Mutating a minibinder against a conjugal transfer protein

The target is a conjugal transfer protein from Leuconostoc mesenteroides, possibly just one domain of it. The site consists mostly of strands and their neighbouring loops.

Target sequence: TEQDIVGHVGKIDQDHTNNATLASSDKVQDFVKAFSEKYVSSKASDMSLIMKEPEGLEGQYAVKSIDQINVSGSKDNMNIKYLLTLTDTETKLEHSEQITLTVSPKGSTYYVVKMIHTQGGLLN

The binder has 78 residues and meets the site mainly through its first and third helices.

Starting sequence: NNLTEEEIRQRQYLFLKTIAEQMFEKYKGQMSPENQKIFKEVADKHLSIFKKMSAEEQEKRFHKHIRDLKELLKKLIQ

Here is the predicted structure of the unmutated complex.
Amino acid sequence: TEQDIVGHVGKIDQDHTNNATLASSDKVQDFVKAFSEKYVSSKASDMSLIMKEPEGLEGQYAVKSIDQINVSGSKDNMNIKYLLTLTDTETKLEHSEQITLTVSPKGSTYYVVKMIHTQGGLLN
Amino acid sequence: NNLTEEEIRQRQYLFLKTIAEQMFEKYKGQMSPENQKIFKEVADKHLSIFKKMSAEEQEKRFHKHIRDLKELLKKLIQ
């Protein structure tokens, strides 16, 4: 078993997590990607297990990119903001919207309590 | 640094208007002059209705308005 001082001290230091670290974490990035793909492809009723107020875009768009993930609040009640760029599957025209998700923990992932999607880019 | 309700409404309106204009420009060559005029008139009606909505209603209706414009487009292209 390993008892080196560096490992023990490093474990204590590495337990410190902030919102910038959460925004870049695999957990948050994987969630945002999976959620956005499901949101654009699903009807609202298919979203009911992961969203309190279900919405779905029924394949109207495909996700082109996810950018500028920002986290605020606490790990138990987080707001996740990001820029979602969508391609219309028929016209191929693109648009971007700012997504704000209010989430709570659910097992190893998150449950979306509220979703705001504001067209025209990021809002402060 | 928060935008007012009216500033949010204006941004969302202008964005929908821009998308409608991009649709027209992309597909105008597949429409007769008469159908081009019809698209503009109906799209302007949709935009006028959208402009009067609250910011929250605009947010909820944005993607449906795009779908409605696409259905109009499909009816008018050759």
């Amino acid at each position: 078993t390993e008892q080196d001082i560096v490992g023990h001290v490093g474990k204590i230091d590495q337990d410190h997590t902030n919102n910038a670290t959460l925004a870049s974490s695999d957990k948050v990035q994987d969630f945002v990607k999976a959620f956005s793909e499901k949101y654009v492809s699903s009807k609202a009723s298919d979203m009911s297990l992961i969203m309190k107020e279900p919405e779905g875009l029924e394949g109207q768009y495909a996700v082109k990119s996810i950018d500028q993930i920002n986290v605020s609040g606490s790990k138990d009640n987080m707001n996740i903001k990001y820029l979602l760029t969508l391609t219309d599957t028929e016209t191929k025209l693109e648009h971007s919207e700012q997504i704000t998700l209010t989430v709570s923990p659910k097992g190893s992932t998150y449950y979306v309590v509220k979703m705001i999607h504001t067209q025209g880019g990021l809002l402060n | 640094n928060n935008l007012t309700e009216e500033e949010i409404r204006q941004r969302q309106y202008l964005f929908l208007k821009t998308i409608a204009e991009q649709m027209f420009e992309k597909y105008k060559g597949q429409m007769s002059p008469e159908n081009q005029k019809i698209f503009k008139e109906v799209a302007d009606k949709h935009l006028s209705i959208f402009k009067k909505m609250s910011a929250e209603e605009q947010e909820k209706r944005f993607h449906k308005h795009i779908r409605d414009l696409k259905e109009l487009l499909k009816k008018l292209i050759q």

Every structure and binding outcome here comes from computation, not experiment. All mutations are in the binder, and each mutant is built from and compared with the working design, the best one so far.

How do Y27R, E59Q and F62Y together affect complex formation?

Prediction: It is strongly disfavoured. Binder position 27 loses its contact with target Thr91. Gln59 still hydrogen-bonds to target His117 but leaves Ile116, while Tyr62 keeps the phenylalanine's partners, target His95 and Gln119. Binder Ile19 also loses target His95. No single mutation can be blamed.

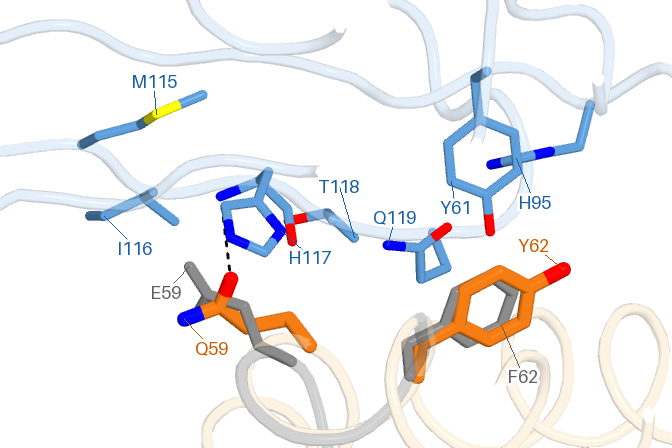
E59Q and F62Y near target His95, Ile116, His117 and Gln119, with old side chains gray, new ones orange and target residues blue. These views use one predicted model apiece and draw its polar contacts as dashes; the text goes by what most predictions agree on, which may be fewer bonds.

Does I66R, in the third helix, weaken or strengthen the association?

Prediction: It weakens it greatly. The isoleucine only grazes the target, whereas arginine reaches target Tyr61, salt-bridges to Asp88 and hydrogen-bonds to His95. However, binder His63 loses its backbone hydrogen bond to target Gln60, and binder Glu71 ends up near the like-charged target Glu90. Accommodating the long, charged side chain may cost more than its contacts repay.

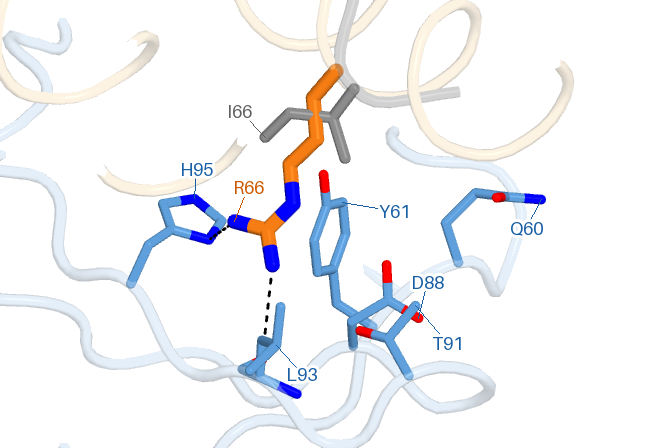
I66R with target Gln60, Tyr61, Asp88 and His95.

Does the N1S, R11M, K74R mutant gain or lose affinity?

Prediction: It gains affinity, and becomes the working design. In the first helix, Met11 rests against target Gly120, where arginine only brushed Leu122. Ser1 gives up the asparagine's contact with target Asn124, and Arg74 preserves the salt bridge to target Glu90. Methionine's nonpolar chain may suit the glycine's exposed backbone, but the gain belongs to the three mutations together.

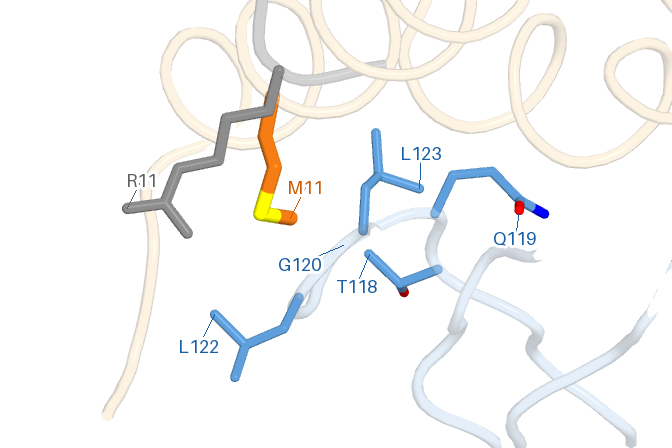
R11M with target Gln119, Gly120 and Leu122.

True or false: the E59F mutant binds less tightly than the working design.

Prediction: True. Glu59, in the binder's third helix, touches target Ile116 and hydrogen-bonds to the backbone of His117. Phenylalanine lies against target His117 and Thr118, but its ring cannot replace that bond. Binder Gln12 also loses its hold on target Gln119, suggesting wider disturbance along this strand.

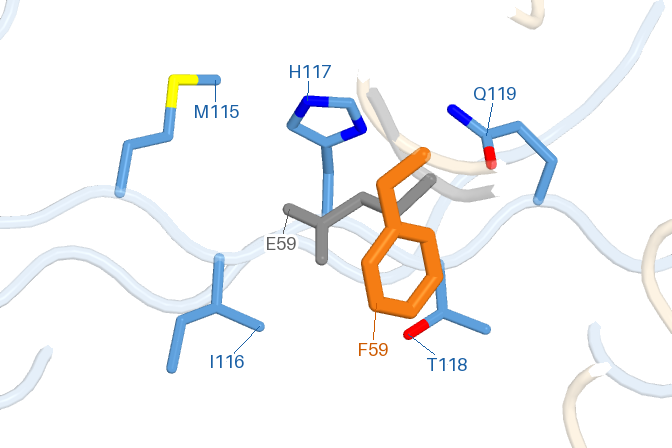
E59F with target Ile116, His117 and Thr118.

What does F15T, in the first helix, do to complex formation?

Prediction: It favours it, and the mutation is carried forward. In the working design, Phe15 touches target Gln119 and Gly120. Threonine touches His95 and Gln119 instead, and binder Gln12 gains contact with target Thr118. The smaller side chain may let the helix settle better against the strands.

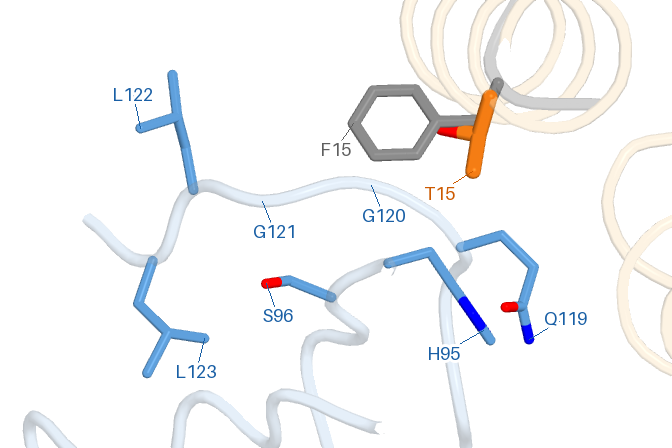
F15T with target His95, Gln119 and Gly120.

Do E59K, F62L and R74K together weaken or strengthen the association?

Prediction: They weaken it greatly. Lys59 loses target Ile116 and the hydrogen bond to His117, and Leu62 keeps target Gln119 but loses His95. Lys74 still pairs with target Glu90, though binder Gln12 and Lys70 each shed a contact. The losses at 59 and 62 are plausible causes, but neither is isolated.

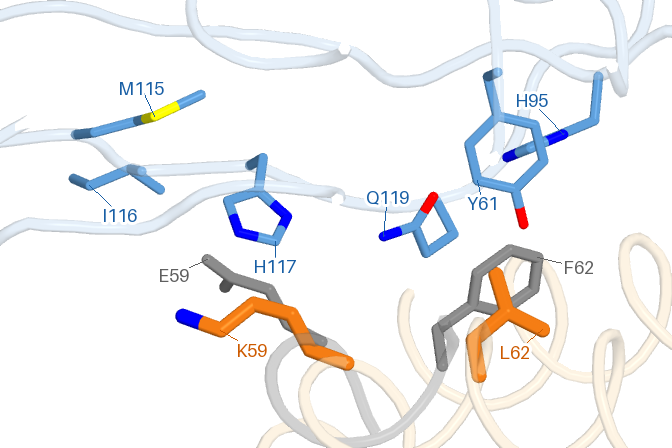
E59K and F62L with target His95, Ile116, His117 and Gln119.

Does the Q22I mutant gain or lose affinity?

Prediction: Neither; affinity is about the same. Like glutamine, isoleucine in this first-helix position leans on target Leu93, while binder Thr15 loses target His95. Giving the leucine a hydrophobic partner brings no net benefit, and Gln22 stays.

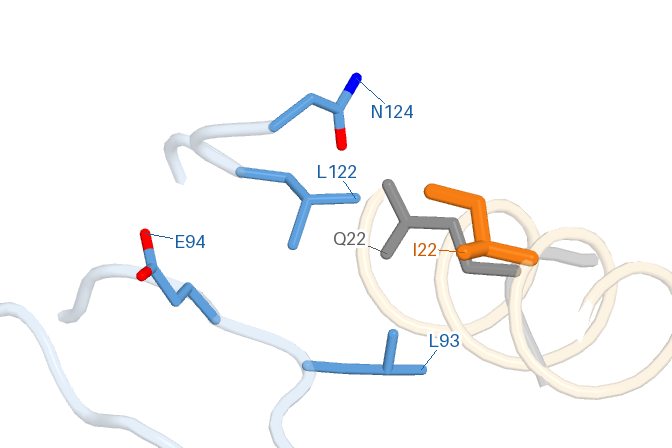
Q22I with target Leu93 and Glu94.

True or false: the Q22E mutant binds less tightly than the working design.

Prediction: False; binding is roughly equal. Glutamate keeps the contact with target Leu93, probably through the carbon stem it shares with glutamine. The added charge is tolerated but not adopted.

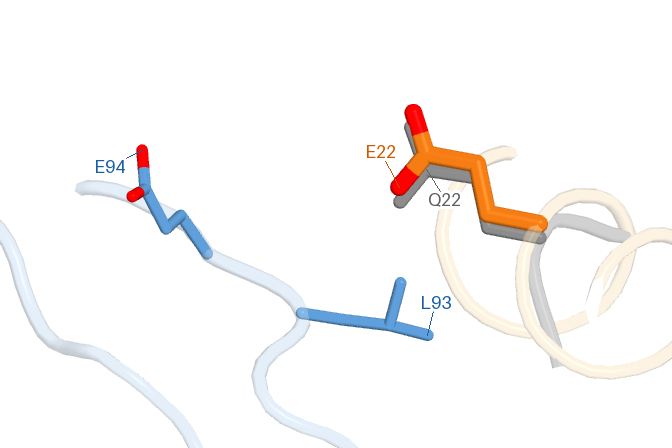
Q22E with target Leu93 and Glu94.

How does M11R affect complex formation?

Prediction: It has little effect, so Met11 stays. The restored arginine touches target Leu122 in place of Gly120. With Thr15 present, at least, methionine is not essential, a caution against crediting it alone for the earlier gain.

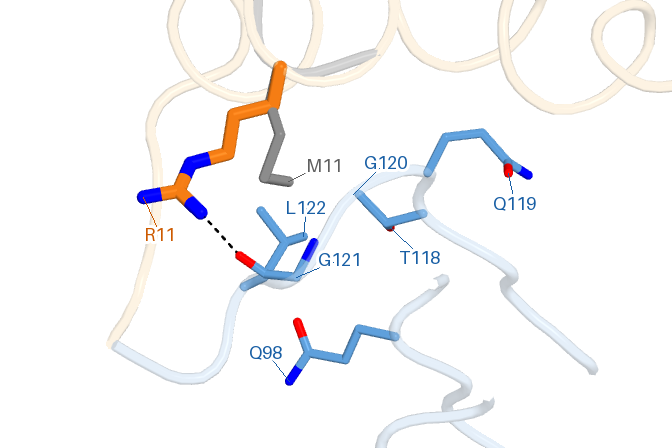
M11R with target Gly120 and Leu122.

Do S1N, T4S and R74K together weaken or strengthen the association?

Prediction: They do neither, and are set aside. Asn1 and Ser4, in the binder's opening loop, make no lasting target contact, and the residues they replace make next to none. Lysine supplies the same positive charge as arginine and keeps the salt bridge to target Glu90.

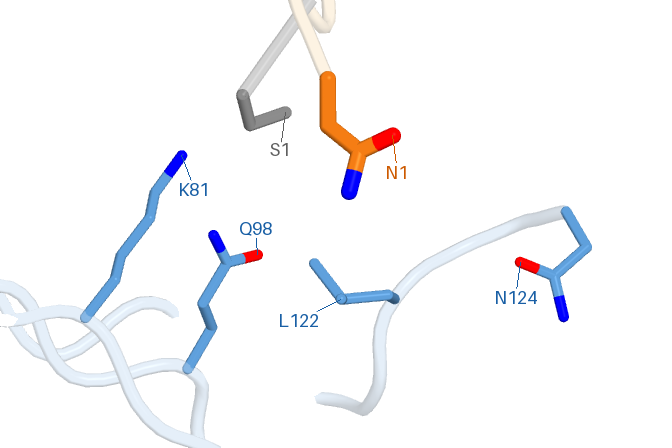
S1N with target Lys81 and Asn124.

Does the M11R, Y27F, K70E mutant gain or lose affinity?

Prediction: It loses a great deal. The mutant cannot be placed reliably on the target, so its contacts are unknown. M11R alone is tolerated, and Y27F only removes a hydroxyl. Suspicion falls on K70E, since binder Lys70 salt-bridges to target Asp88 and Glu90, both of which should repel glutamate.

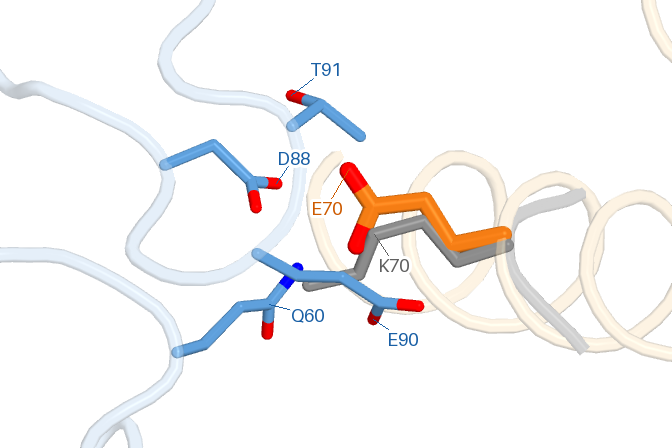
K70E with target Asp88, Glu90 and Thr91, the mutant laid onto the earlier design's pose.

True or false: the I19G mutant binds less tightly than the working design.

Prediction: False; binding is about equal, and Ile19 is retained. Glycine gives up this first-helix contact with target His95 and only skims Leu93, while binder Thr15 picks up target Gly120. The isoleucine's contact appears dispensable, or is compensated for.

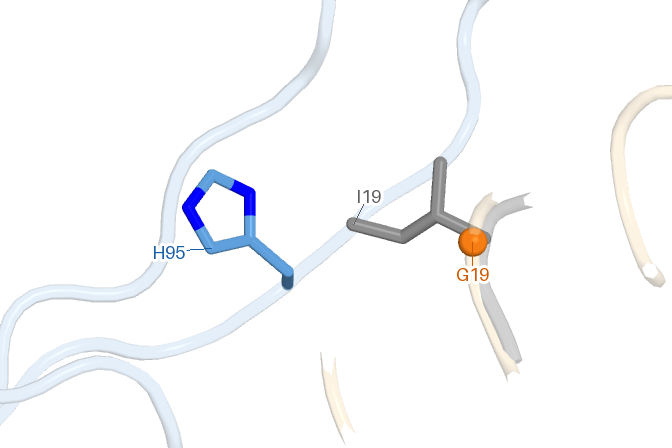
I19G with target His95.

What do F62H, K70E and R74N together do to complex formation?

Prediction: They strongly disfavour it. The binder shifts, and positions 70 and 74 lose their salt bridges. Glu70 hydrogen-bonds to target Tyr61 and His95 but sits near the negative Asp88, while Asn74 touches target Thr91. His62 leaves target His95 and Gln119 for His117. New contacts form, including a salt bridge from binder Lys26 to target Glu94, but evidently do not compensate. Charge reversal at 70 is again suspect, though never tested alone.

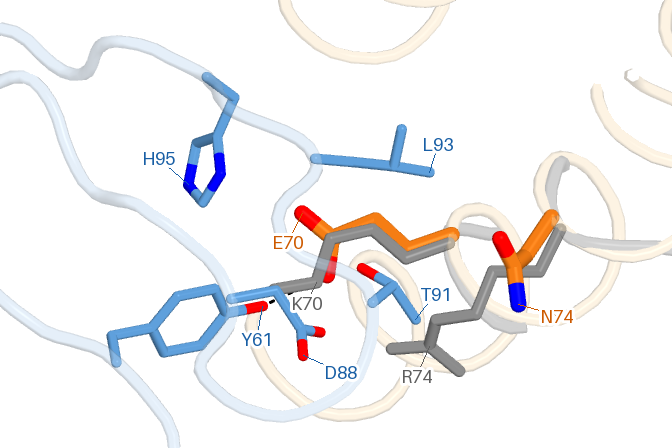
K70E and R74N with target Tyr61, Asp88, Thr91 and His95, the old binder laid onto the new pose.

Do Q22G, E59L and R67K together weaken or strengthen the association?

Prediction: They weaken it. Gly22 scarcely reaches target Leu93, and Lys67 trades a hydrogen bond with target Gln60 for a salt bridge with Glu58. Leu59 touches target His117 and Gln119 but loses Ile116 and the backbone hydrogen bond. This echoes E59F, although the other mutations may contribute.

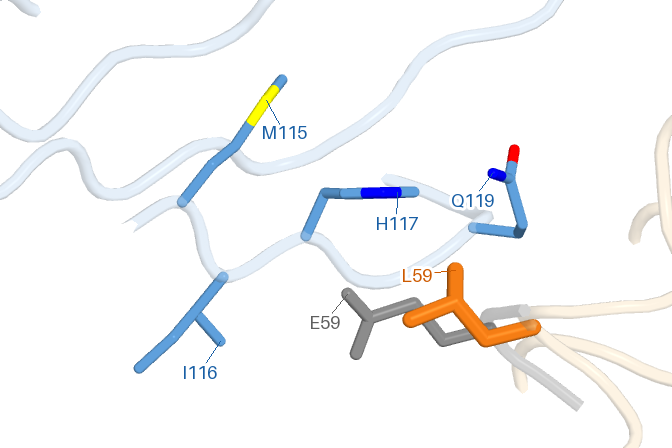
E59L with target Ile116, His117 and Gln119.

Does the E5D, D68E, R74K mutant gain or lose affinity?

Prediction: Neither to any clear degree, so the working design stands. Binder positions 5 and 68 make no stable target contact before or after, and Lys74 again pairs with target Glu90. All three mutations conserve charge.

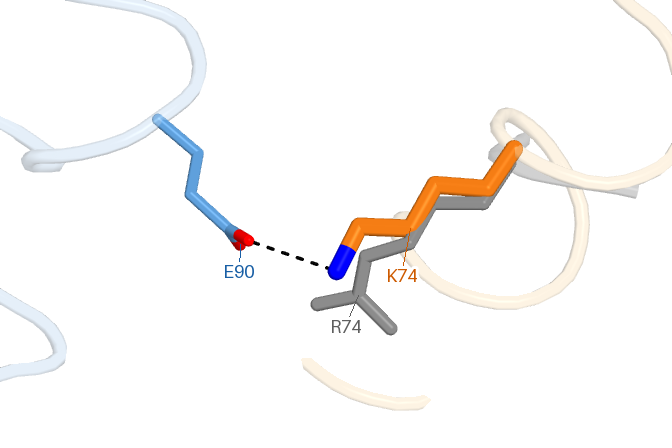
R74K with target Glu90.

True or false: the Y27N mutant binds less tightly than the working design.

Prediction: False; binding is much the same, and Tyr27 stays. The shorter asparagine loses this first-helix contact with target Thr91 at no evident cost. Losing that contact is therefore unlikely to explain the large drop in the mutant containing Y27R.

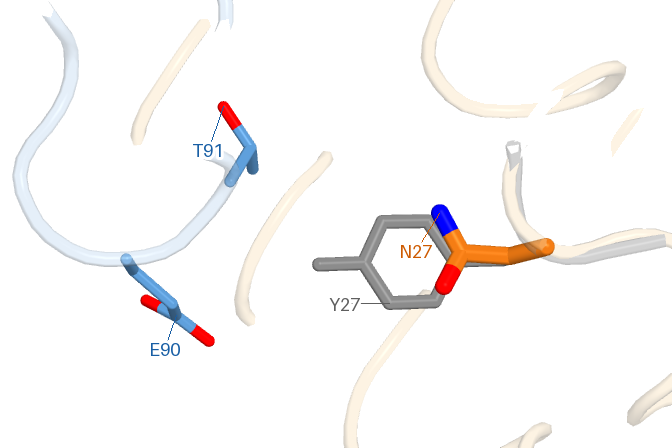
Y27N with target Glu90 and Thr91.

How does R67K, in the third helix, affect complex formation?

Prediction: It leaves it essentially unaffected, and is not kept. Arginine's hydrogen bond to target Gln60 gives way to a salt bridge from lysine to target Glu58, apparently an even exchange. This points toward Q22G or E59L as the source of the loss when all three are combined.

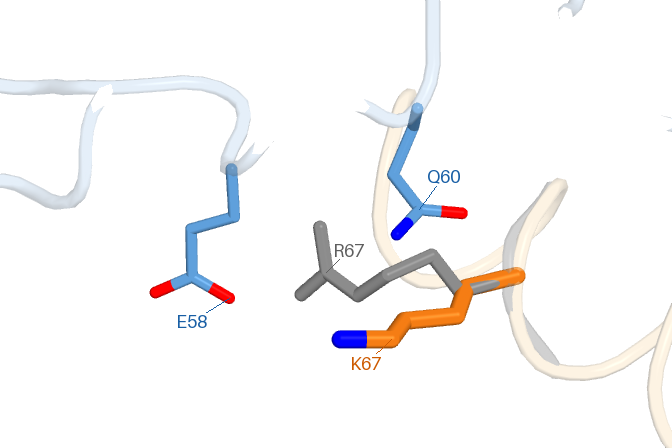
R67K with target Glu58 and Gln60.

The best design overall carries N1S, R11M, F15T and K74R. It is predicted to bind far better than the starting design, with a confidently modelled interface.

Final sequence: SNLTEEEIRQMQYLTLKTIAEQMFEKYKGQMSPENQKIFKEVADKHLSIFKKMSAEEQEKRFHKHIRDLKELLRKLIQ

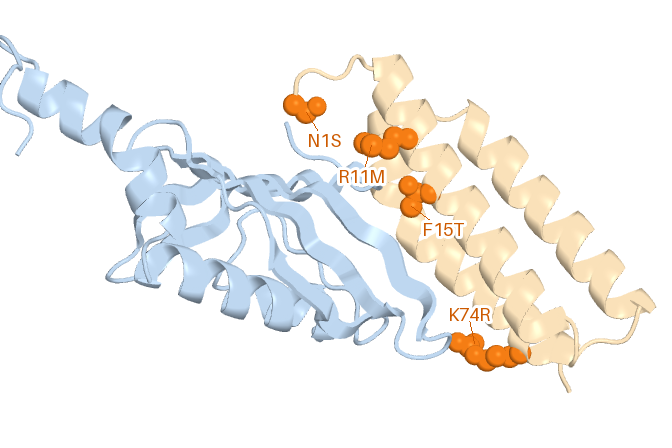
The final complex, with the target pale blue, the binder pale orange and side chains that differ from the start as orange spheres.

For this target, the predictions favour a third helix that combines hydrogen bonding, an aromatic ring and positive charge. Binder Glu59 holds target Ile116 and His117, and every mutant replacing it fares worse, even one with glutamine. Phe62 against target His95 and Gln119, and Lys70 between target Asp88 and Glu90, also look worth keeping, though both are changed only in combinations. Either lysine or arginine serves at binder positions 67 and 74. Binder His63, which hydrogen-bonds to target Gln60, Tyr61 and Glu97, and Gln12, bonded to the backbone of target Gln119, are never mutated themselves.

In the first helix, the predictions favour the small threonine over phenylalanine at position 15, and tolerate the single substitutions tried at 11, 19, 22 and 27. They argue against arginine at 66, a hydrophobic or positive side chain at 59, and a negative charge facing the target's acidic pair. Extra contacts appear to help little if they unsettle those already in place.